Substitutions in a nanobody modelled against a Corynebacterium DUF4259 protein

The starting design was a 119-residue nanobody (VHH), modelled with its CDRs and part of its framework against a DUF4259 domain-containing protein from Corynebacterium. All structures and changes in binding came from computation, not experiment. Numbering is sequential along each chain rather than following an antibody scheme.

Target: MSGWEAEVFEVESNIDLLDELADLDSESIVEEVSDLVRIAAEQGAQAEEQDNAQLAATLLAIWAGAPFSDRELAQDYPFILGLRGRGEEDIREIAAGLLEQVESDEDLDAYIEALS

Starting design: QVQLVESGGGLVQAGGSLRLSCAASGYTFSIVVVGWYRQAPGKERELVAGIAIRNGKTYYADSVKGRFTISRDNAKNTVYLQMNSLKPEDTAVYYCAADVDGPVFEEYWGQGTQVTVSS

Computed backbone of the complex, before any changes:
């Protein structure tokens, strides 16, 4: 497990976001995740909105091939692994840019590389 | 290692039903999520449905919601896809895939089973 995975998925507002996504069909999940990234890049984000944008960018990275290791989250939110291949190229590029700006001691290279 | 074998495909008329099976063998206790995917000629493979093996949580593509049901029989290490109200656009090769626990999740794929829905 990367330190970034532990950091981003343990944020309370991000667990709340996963619960909201779990009520959607797969197409709506991808659209909501993409919108969170696009809005944060265009308008900026702080506090809870920044946390959610970082989770959304991380989900896009996982769907693009970044590693994931949390068994309990995979069981509770099977779409984390199930939507592999989803995410348009332009949104992936924006997501990579958001992750490049993250202020964390953790290494995000695997996620940024998957998005590129 | 994990091996997956799909079965139950075939030719069916529109409005009909089929049940697909995905039988798992090998280190099956390490399987966490199983998904059904389909690929029509000239199209990209797409998600149909998925299920978390231990808690039974599911998710579906919008195009099949209400018509298809994913389920599991843990005693048989088998995941099913019940396909009702079939349409010609459901014609595809159907694959099951398993997400297997390890240092990171790895995915394993079956070889696929053909479903053809005629009008």
């Amino acid at each position: 497990m990367s330190g970034w995975e532990a950091e981003v998925f343990e944020v309370e507002s991000n667990i709340d976001l996963l619960d909201e996504l779990a009520d959607l069909d797969s197409e709506s999940i991808v659209e909501e995740v993409s919108d969170l990234v696009r809005i944060a890049a265009e308008q900026g984000a702080q506090a809870e909105e920044q946390d959610n944008a970082q989770l959304a960018a991380t989900l896009l990275a996982i769907w693009a091939g970044a590693p994931f290791s949390d068994r309990e989250l995979a069981q509770d939110y099977p779409f984390i692994l199930g939507l592999r291949g989803r995410g348009e190229e332009d949104i992936r590029e924006i997501a990579a840019g958001l992750l490049e700006q993250v202020e964390s001691d953790e290494d995000l290279d695997a996620y940024i590389e998957a998005l590129s | 290692q994990v091996q997956l074998v799909e079965s139950g495909g075939g030719l069916v008329q529109a409005g009909g039903s089929l049940r697909l099976s995905c039988a798992a063998s090998g280190y099956t206790f390490s399987i966490v999520v199983v998904g059904w995917y389909r690929q029509a000629p000239g199209k990209e493979r797409e998600l149909v449905a998925g299920i978390a093996i231990r808690n039974g949580k599911t998710y579906y593509a919008d195009s099949v919601k209400g018509r298809f049901t994913i389920s599991r029989d843990n005693a048989k290490n088998t995941v099913y896809l019940q396909m009702n109200s079939l349409k010609p656009e459901d014609t595809a090769v159907y694959y099951c895939a398993a997400d297997v626990d390890g240092p990171v999740f790895e995915e394993y794929w079956g070889q696929g089973t053909q479903v053809t829905v005629s009008s």

The binder's CDR1 and CDR2 lay against a helical stretch of the target that included R71, Q75, D76 and P78. CDR3 reached the target's L81 and the flanking loops, and its D101 paired with target R71, while its D99 and E107 paired with target R84. In the framework, Y37 hydrogen-bonded to the backbone of target G82, and Y60 and D62 met target residues D25 to E27. Each mutant was built on and compared with the working design, the best obtained up to that point.

The first mutant, A52->V in CDR2, was predicted to bind far worse. The alanine had rested against the target's Q75 and P78, and with valine no reliable complex could be modelled. A branched side chain probably needed more room than the site offered.

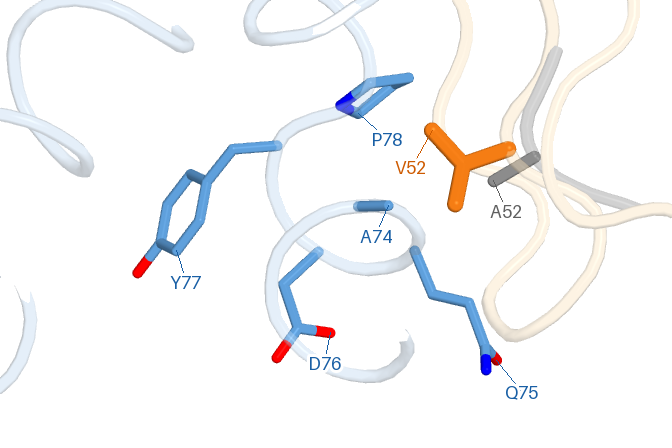
A52->V laid onto the earlier pose near target Q75 and P78, with the old side chain gray, the new one orange and target residues blue. Only one of the repeated predictions is pictured each time, with dashes for its possible hydrogen bonds; the discussion ignores those that don't recur across predictions.

With K57->H in CDR2 and F105->Y in CDR3, predicted binding was much weaker, and the binder's placement became uncertain. K57 had formed a salt bridge with target D76, and F105 had lain against target F68, S69, R71, A74 and L81. A largely uncharged histidine or a crowded tyrosine hydroxyl could have been responsible, but neither was tried alone.

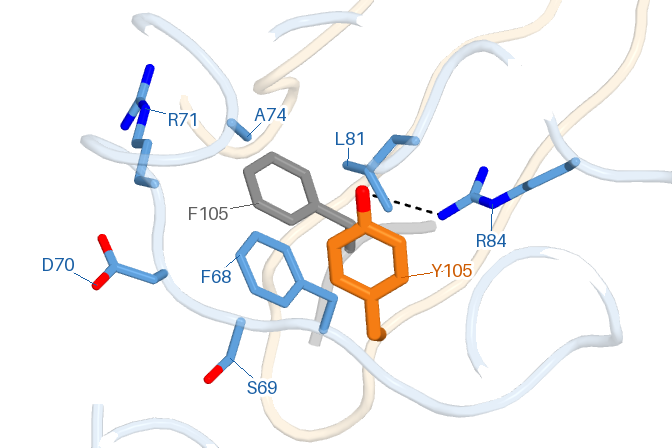
F105->Y with target F68, S69, R71, A74 and L81.

Combining V33->E in CDR1 with A52->Y also gave far weaker predicted binding. Both original residues had touched the target's P78, and the mutant had no dependable pose. Either a charge or a large ring might be hard to fit beside that nonpolar proline, although the pair could not separate these effects.

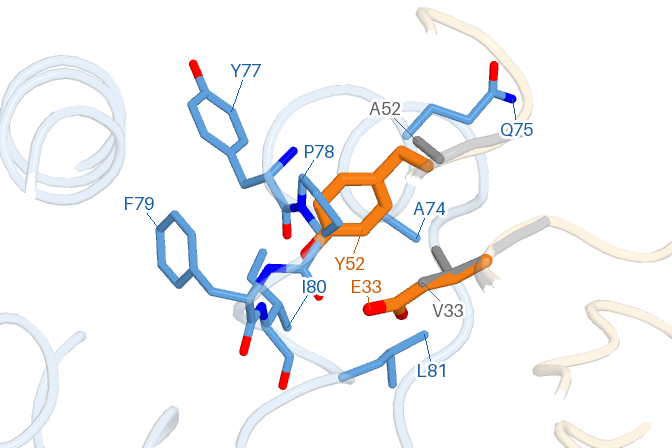
A52->Y and V33->E laid onto the earlier pose around target A74, Q75 and P78.

R54->E in CDR2 was predicted to bind better. The arginine had placed a positive charge near the target's R71. Glutamate formed a salt bridge with R71 instead, kept the packing against target Q75 and added a hydrogen bond to it. Turning repulsion into attraction was the likely benefit, and this mutant became the working design.

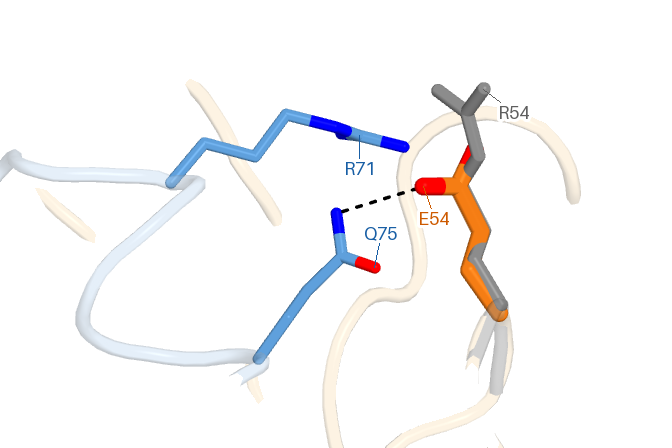
R54->E with target R71 and Q75.

After A52->D, predicted binding was far weaker. No trustworthy arrangement replaced the alanine's fit against target Q75 and P78. Aspartate is larger than alanine, and its charge would presumably have been costly to bury, especially near the target's acidic D76.

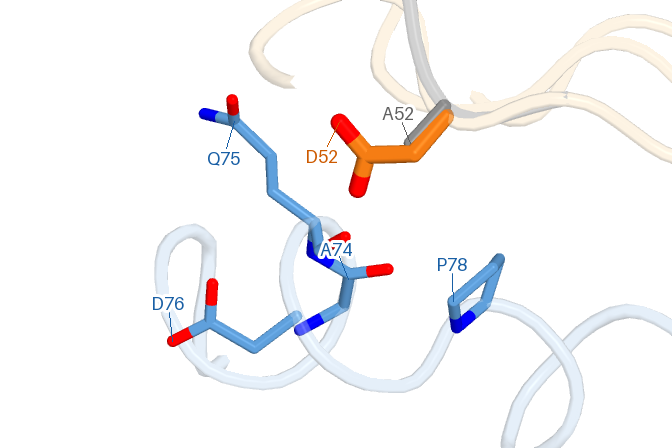
A52->D laid onto the earlier pose beside target Q75, D76 and P78.

The CDR3 mutant V104->L was predicted to bind worse. Both valine and leucine rested on P67 in a target loop, so the longer side chain found no new partner. The contacts did not explain the decline.

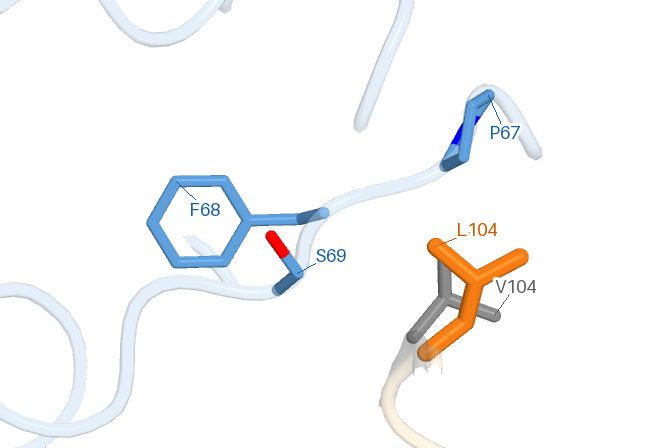
V104->L with target P67, F68 and S69.

S30->Q in CDR1, together with A52->L, left predicted binding much weaker. The serine had only grazed target R71, whereas the alanine had been seated on Q75 and P78. The mutant could not be placed with confidence. Crowding by leucine would match the earlier results at position 52, though a contribution from the glutamine could not be excluded.

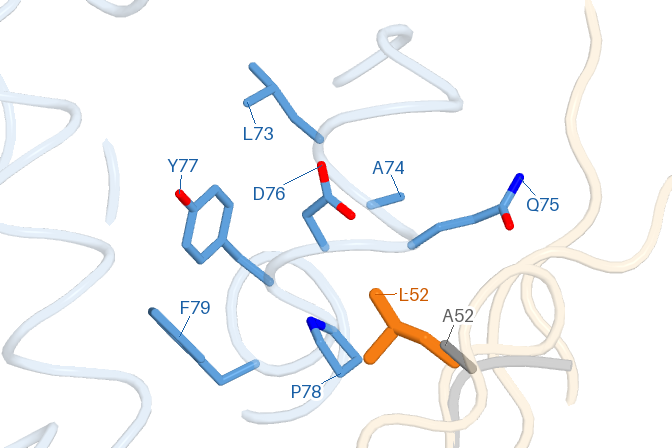
A52->L laid onto the earlier pose among target A74, Q75, D76 and P78.

For V32->P in CDR1, the prediction was far worse binding. Proline still contacted the target's R71 and Q75, and its backbone gained a hydrogen bond to Q75. In CDR2, E54 exchanged its side-chain bond to Q75 for a backbone one, and K57 bonded to the target's D76 backbone. These changes did not account for so large a loss. Proline, which is rigid and lacks a backbone NH, may have strained the binder's own structure.

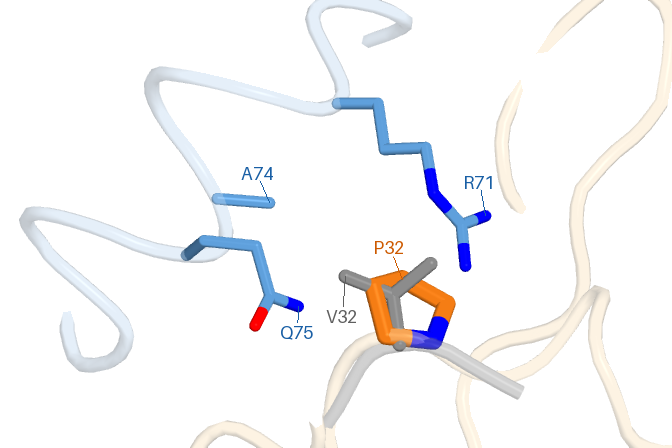
V32->P with target R71, A74 and Q75.

E54->K weakened predicted binding. Lysine still lay against target Q75 but lost both the hydrogen bond to it and the salt bridge with R71. The binder's V32 also slipped off Q75, while its Y60 gained a bond to target S26. With both arginine and lysine faring worse than glutamate, position 54 appeared to favor a charge opposite to that of R71.

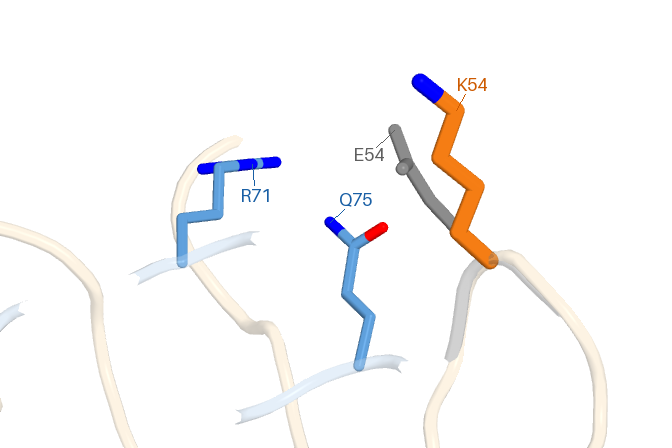
E54->K with target R71 and Q75.

The CDR3 pair D99->E and E107->R made predicted binding stronger. The longer acid at 99 preserved the contact with target L81 and the salt bridge with R84. Position 107 gave up its own salt bridge with R84, and the arginine hydrogen-bonded to the backbone of target L81 and G82. The binder's F105 also gained a backbone bond to R84. Arginine suits exposed carbonyl oxygens, like those often found where a helix ends, but the gain could not be assigned to either substitution alone. Both were carried into the working design.

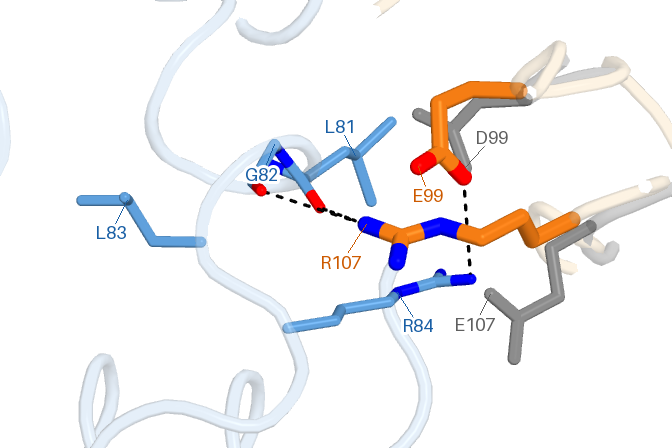
D99->E and E107->R with target L81, G82, L83 and R84.

V33->W was predicted to bind worse. Tryptophan kept the valine's contact with target P78 and extended to G82, and new contacts appeared at binder L47 and the backbones of V32 and N55. However, V32 no longer packed against target R71 and Q75, and A52 left P78. The large ring seemed to have displaced its neighbors from their seats on the helix.

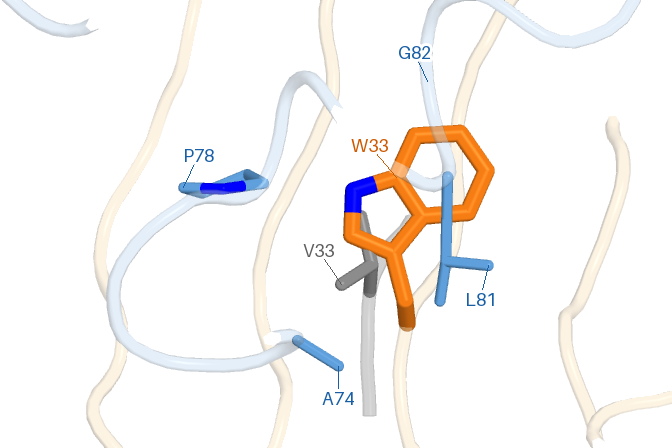
V33->W with target A74, P78, L81 and G82.

Predicted binding was much weaker with E99->V. Valine maintained the contact with target L81 but could not form the salt bridge with R84. Binder V104 also left target P67, and F105 lost its backbone bond with F68, while contacts around Q75 were rearranged. The acid had probably helped to anchor CDR3 in a way that nonpolar packing could not.

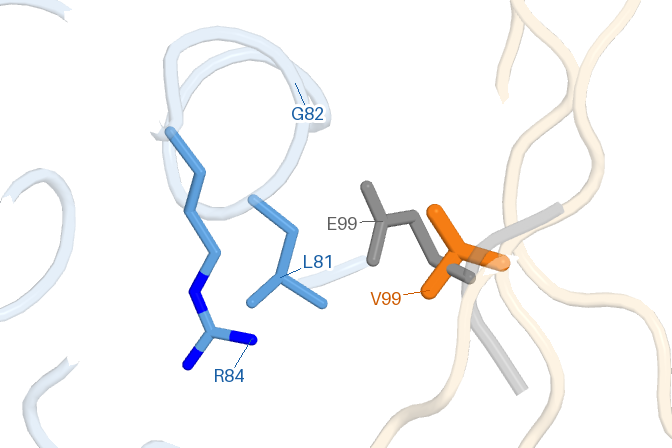
E99->V with target L81, G82 and R84.

A mutant carrying A52->P and E99->D was predicted to bind far worse. It yielded no convincing pose in which to follow the former contacts of A52 with target Q75 and P78, or of E99 with L81 and R84. Aspartate had paired with R84 in the starting design, so proline was the likelier culprit, although this was not isolated.

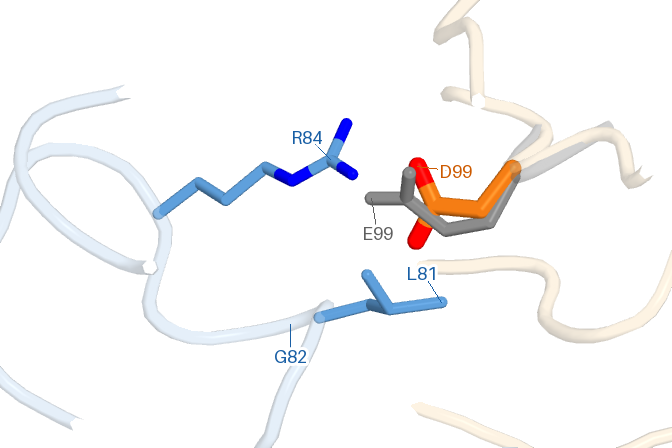
E99->D laid onto the earlier pose near target L81, G82 and R84.

E99->R likewise produced far weaker predicted binding, and the complex could not be modelled reliably. The substitution put a positive charge where glutamate had paired with the target's R84. Repulsion was a plausible cause and, like the valine result, pointed to a need for an acid here.

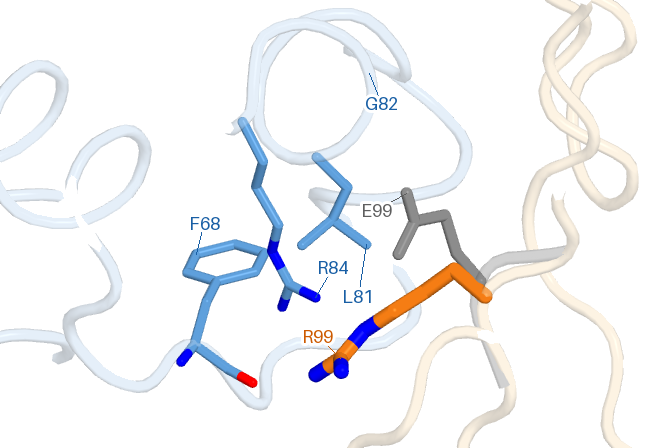
E99->R with target F68, L81, G82 and R84.

With A52->S, predicted binding was essentially unchanged. Serine retained the fit against target Q75 and P78 and added a hydrogen bond to the Q75 backbone, while binder N55 bonded to target D76. Small size therefore seemed to matter most at this position, and the added bonds brought no net advantage. The working design kept alanine.

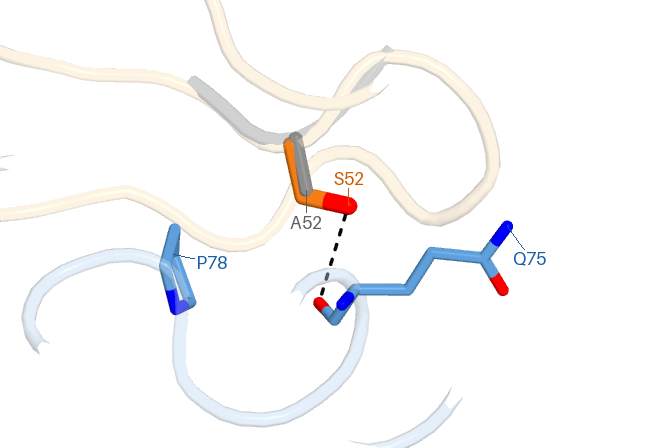
A52->S with target Q75 and P78.

The mutant V33->I was predicted to bind worse. Isoleucine reached the target's A74 and L81 as well as P78, and binder N55 gained contact with Q75. The broader packing did not explain the outcome, but together with the tryptophan result it suggested that valine already filled the useful space.

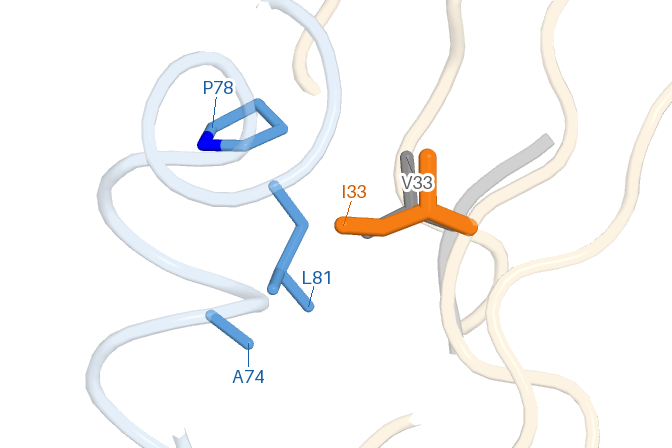
V33->I with target A74, P78 and L81.

F29->Q in CDR1 made no appreciable difference to predicted binding. Phenylalanine had only brushed the target's R71, and the glutamine bonded to it through the backbone, while binder N55 again settled against Q75. The side chain at 29 apparently contributed little to the interface, and the substitution was not kept.

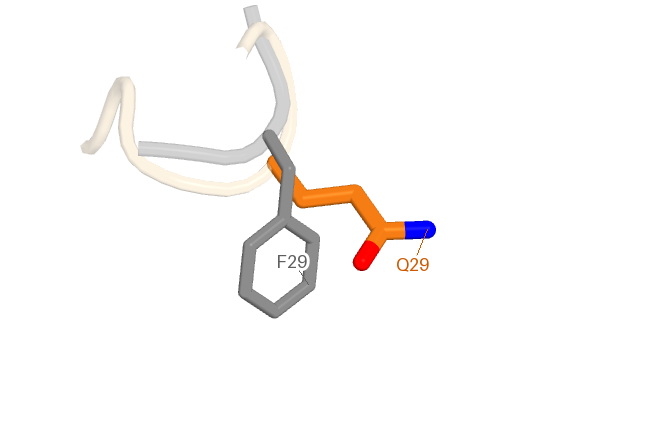
F29->Q, with no target residue near enough to be drawn.

D101->I in CDR3 strengthened predicted binding. The aspartate had formed a salt bridge with target R71, whereas isoleucine packed against S69, R71 and L81. Binder V32 also reached L81, and I53 and N55 gained contacts with Q75. The losses included the E54 side-chain bond to Q75, the K57 salt bridge with D76 and the V104 contact with P67. Covering the nonpolar L81 and the hydrocarbon part of R71 probably outweighed these, particularly as E54 still supplied R71 with a countercharge. This mutant became the working design.

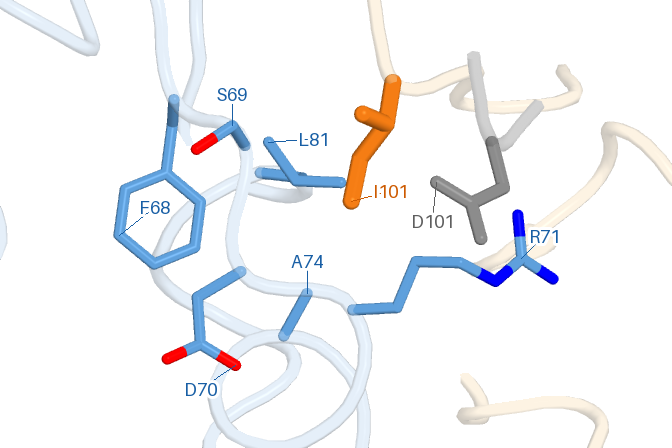
D101->I with target S69, R71, A74 and L81.

R107->L was predicted to bind far worse. In the working design, arginine had hydrogen-bonded to the backbone of target G82 and R84, despite lying near the positive side chain of R84. Leucine merely rested against R84. Some earlier contacts with target P67, F68 and Q75 returned, but binder V32 left L81, E99 left G82 and I53 lost its bond to Q75. The arginine's backbone bonds were evidently worth more than relief from the charge repulsion.

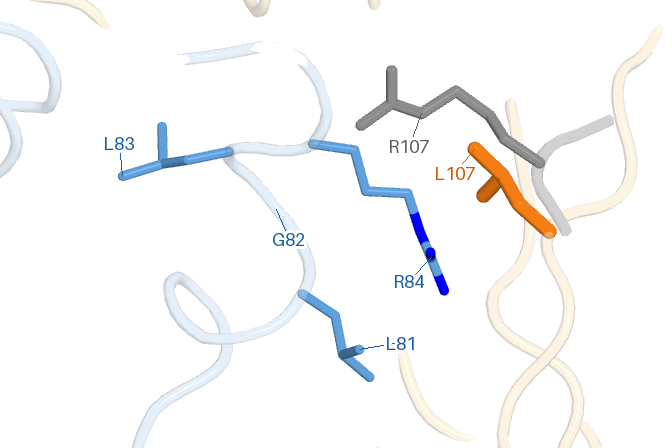
R107->L with target L81, G82, L83 and R84.

The best design overall carried R54->E, D99->E, D101->I and E107->R. It was predicted to bind far better than the starting design, and its interface was modelled with confidence.

Final design: QVQLVESGGGLVQAGGSLRLSCAASGYTFSIVVVGWYRQAPGKERELVAGIAIENGKTYYADSVKGRFTISRDNAKNTVYLQMNSLKPEDTAVYYCAAEVIGPVFERYWGQGTQVTVSS

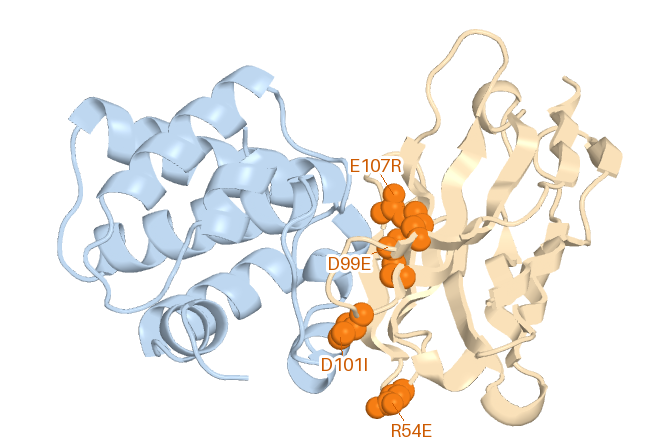
The final complex, with the target pale blue, the binder pale orange and side chains that differ from the start as orange spheres.

The predictions favored a binder that fitted closely along the target surface from R71 to R84, with acids facing both arginines: glutamate at 54 for R71 and at 99 for R84. Between them, nonpolar isoleucine at 101 covered target L81, and arginine at 107 donated hydrogen bonds to the target backbone at G82 and R84. Around target Q75 and P78, compact side chains were preferred, namely valine at 32 and 33 and alanine or serine at 52. Binder Y37, N55, Y59, Y60 and D62 also contributed contacts but were never varied.

The predictions argued against anything larger than serine at 52, enlargement of V33 or V104, proline at 32, a positive charge at 54 or 99, and a nonpolar replacement at 99 or 107. Extra contacts alone did not ensure stronger predicted binding, which appeared to depend on each side chain suiting its site in size and charge.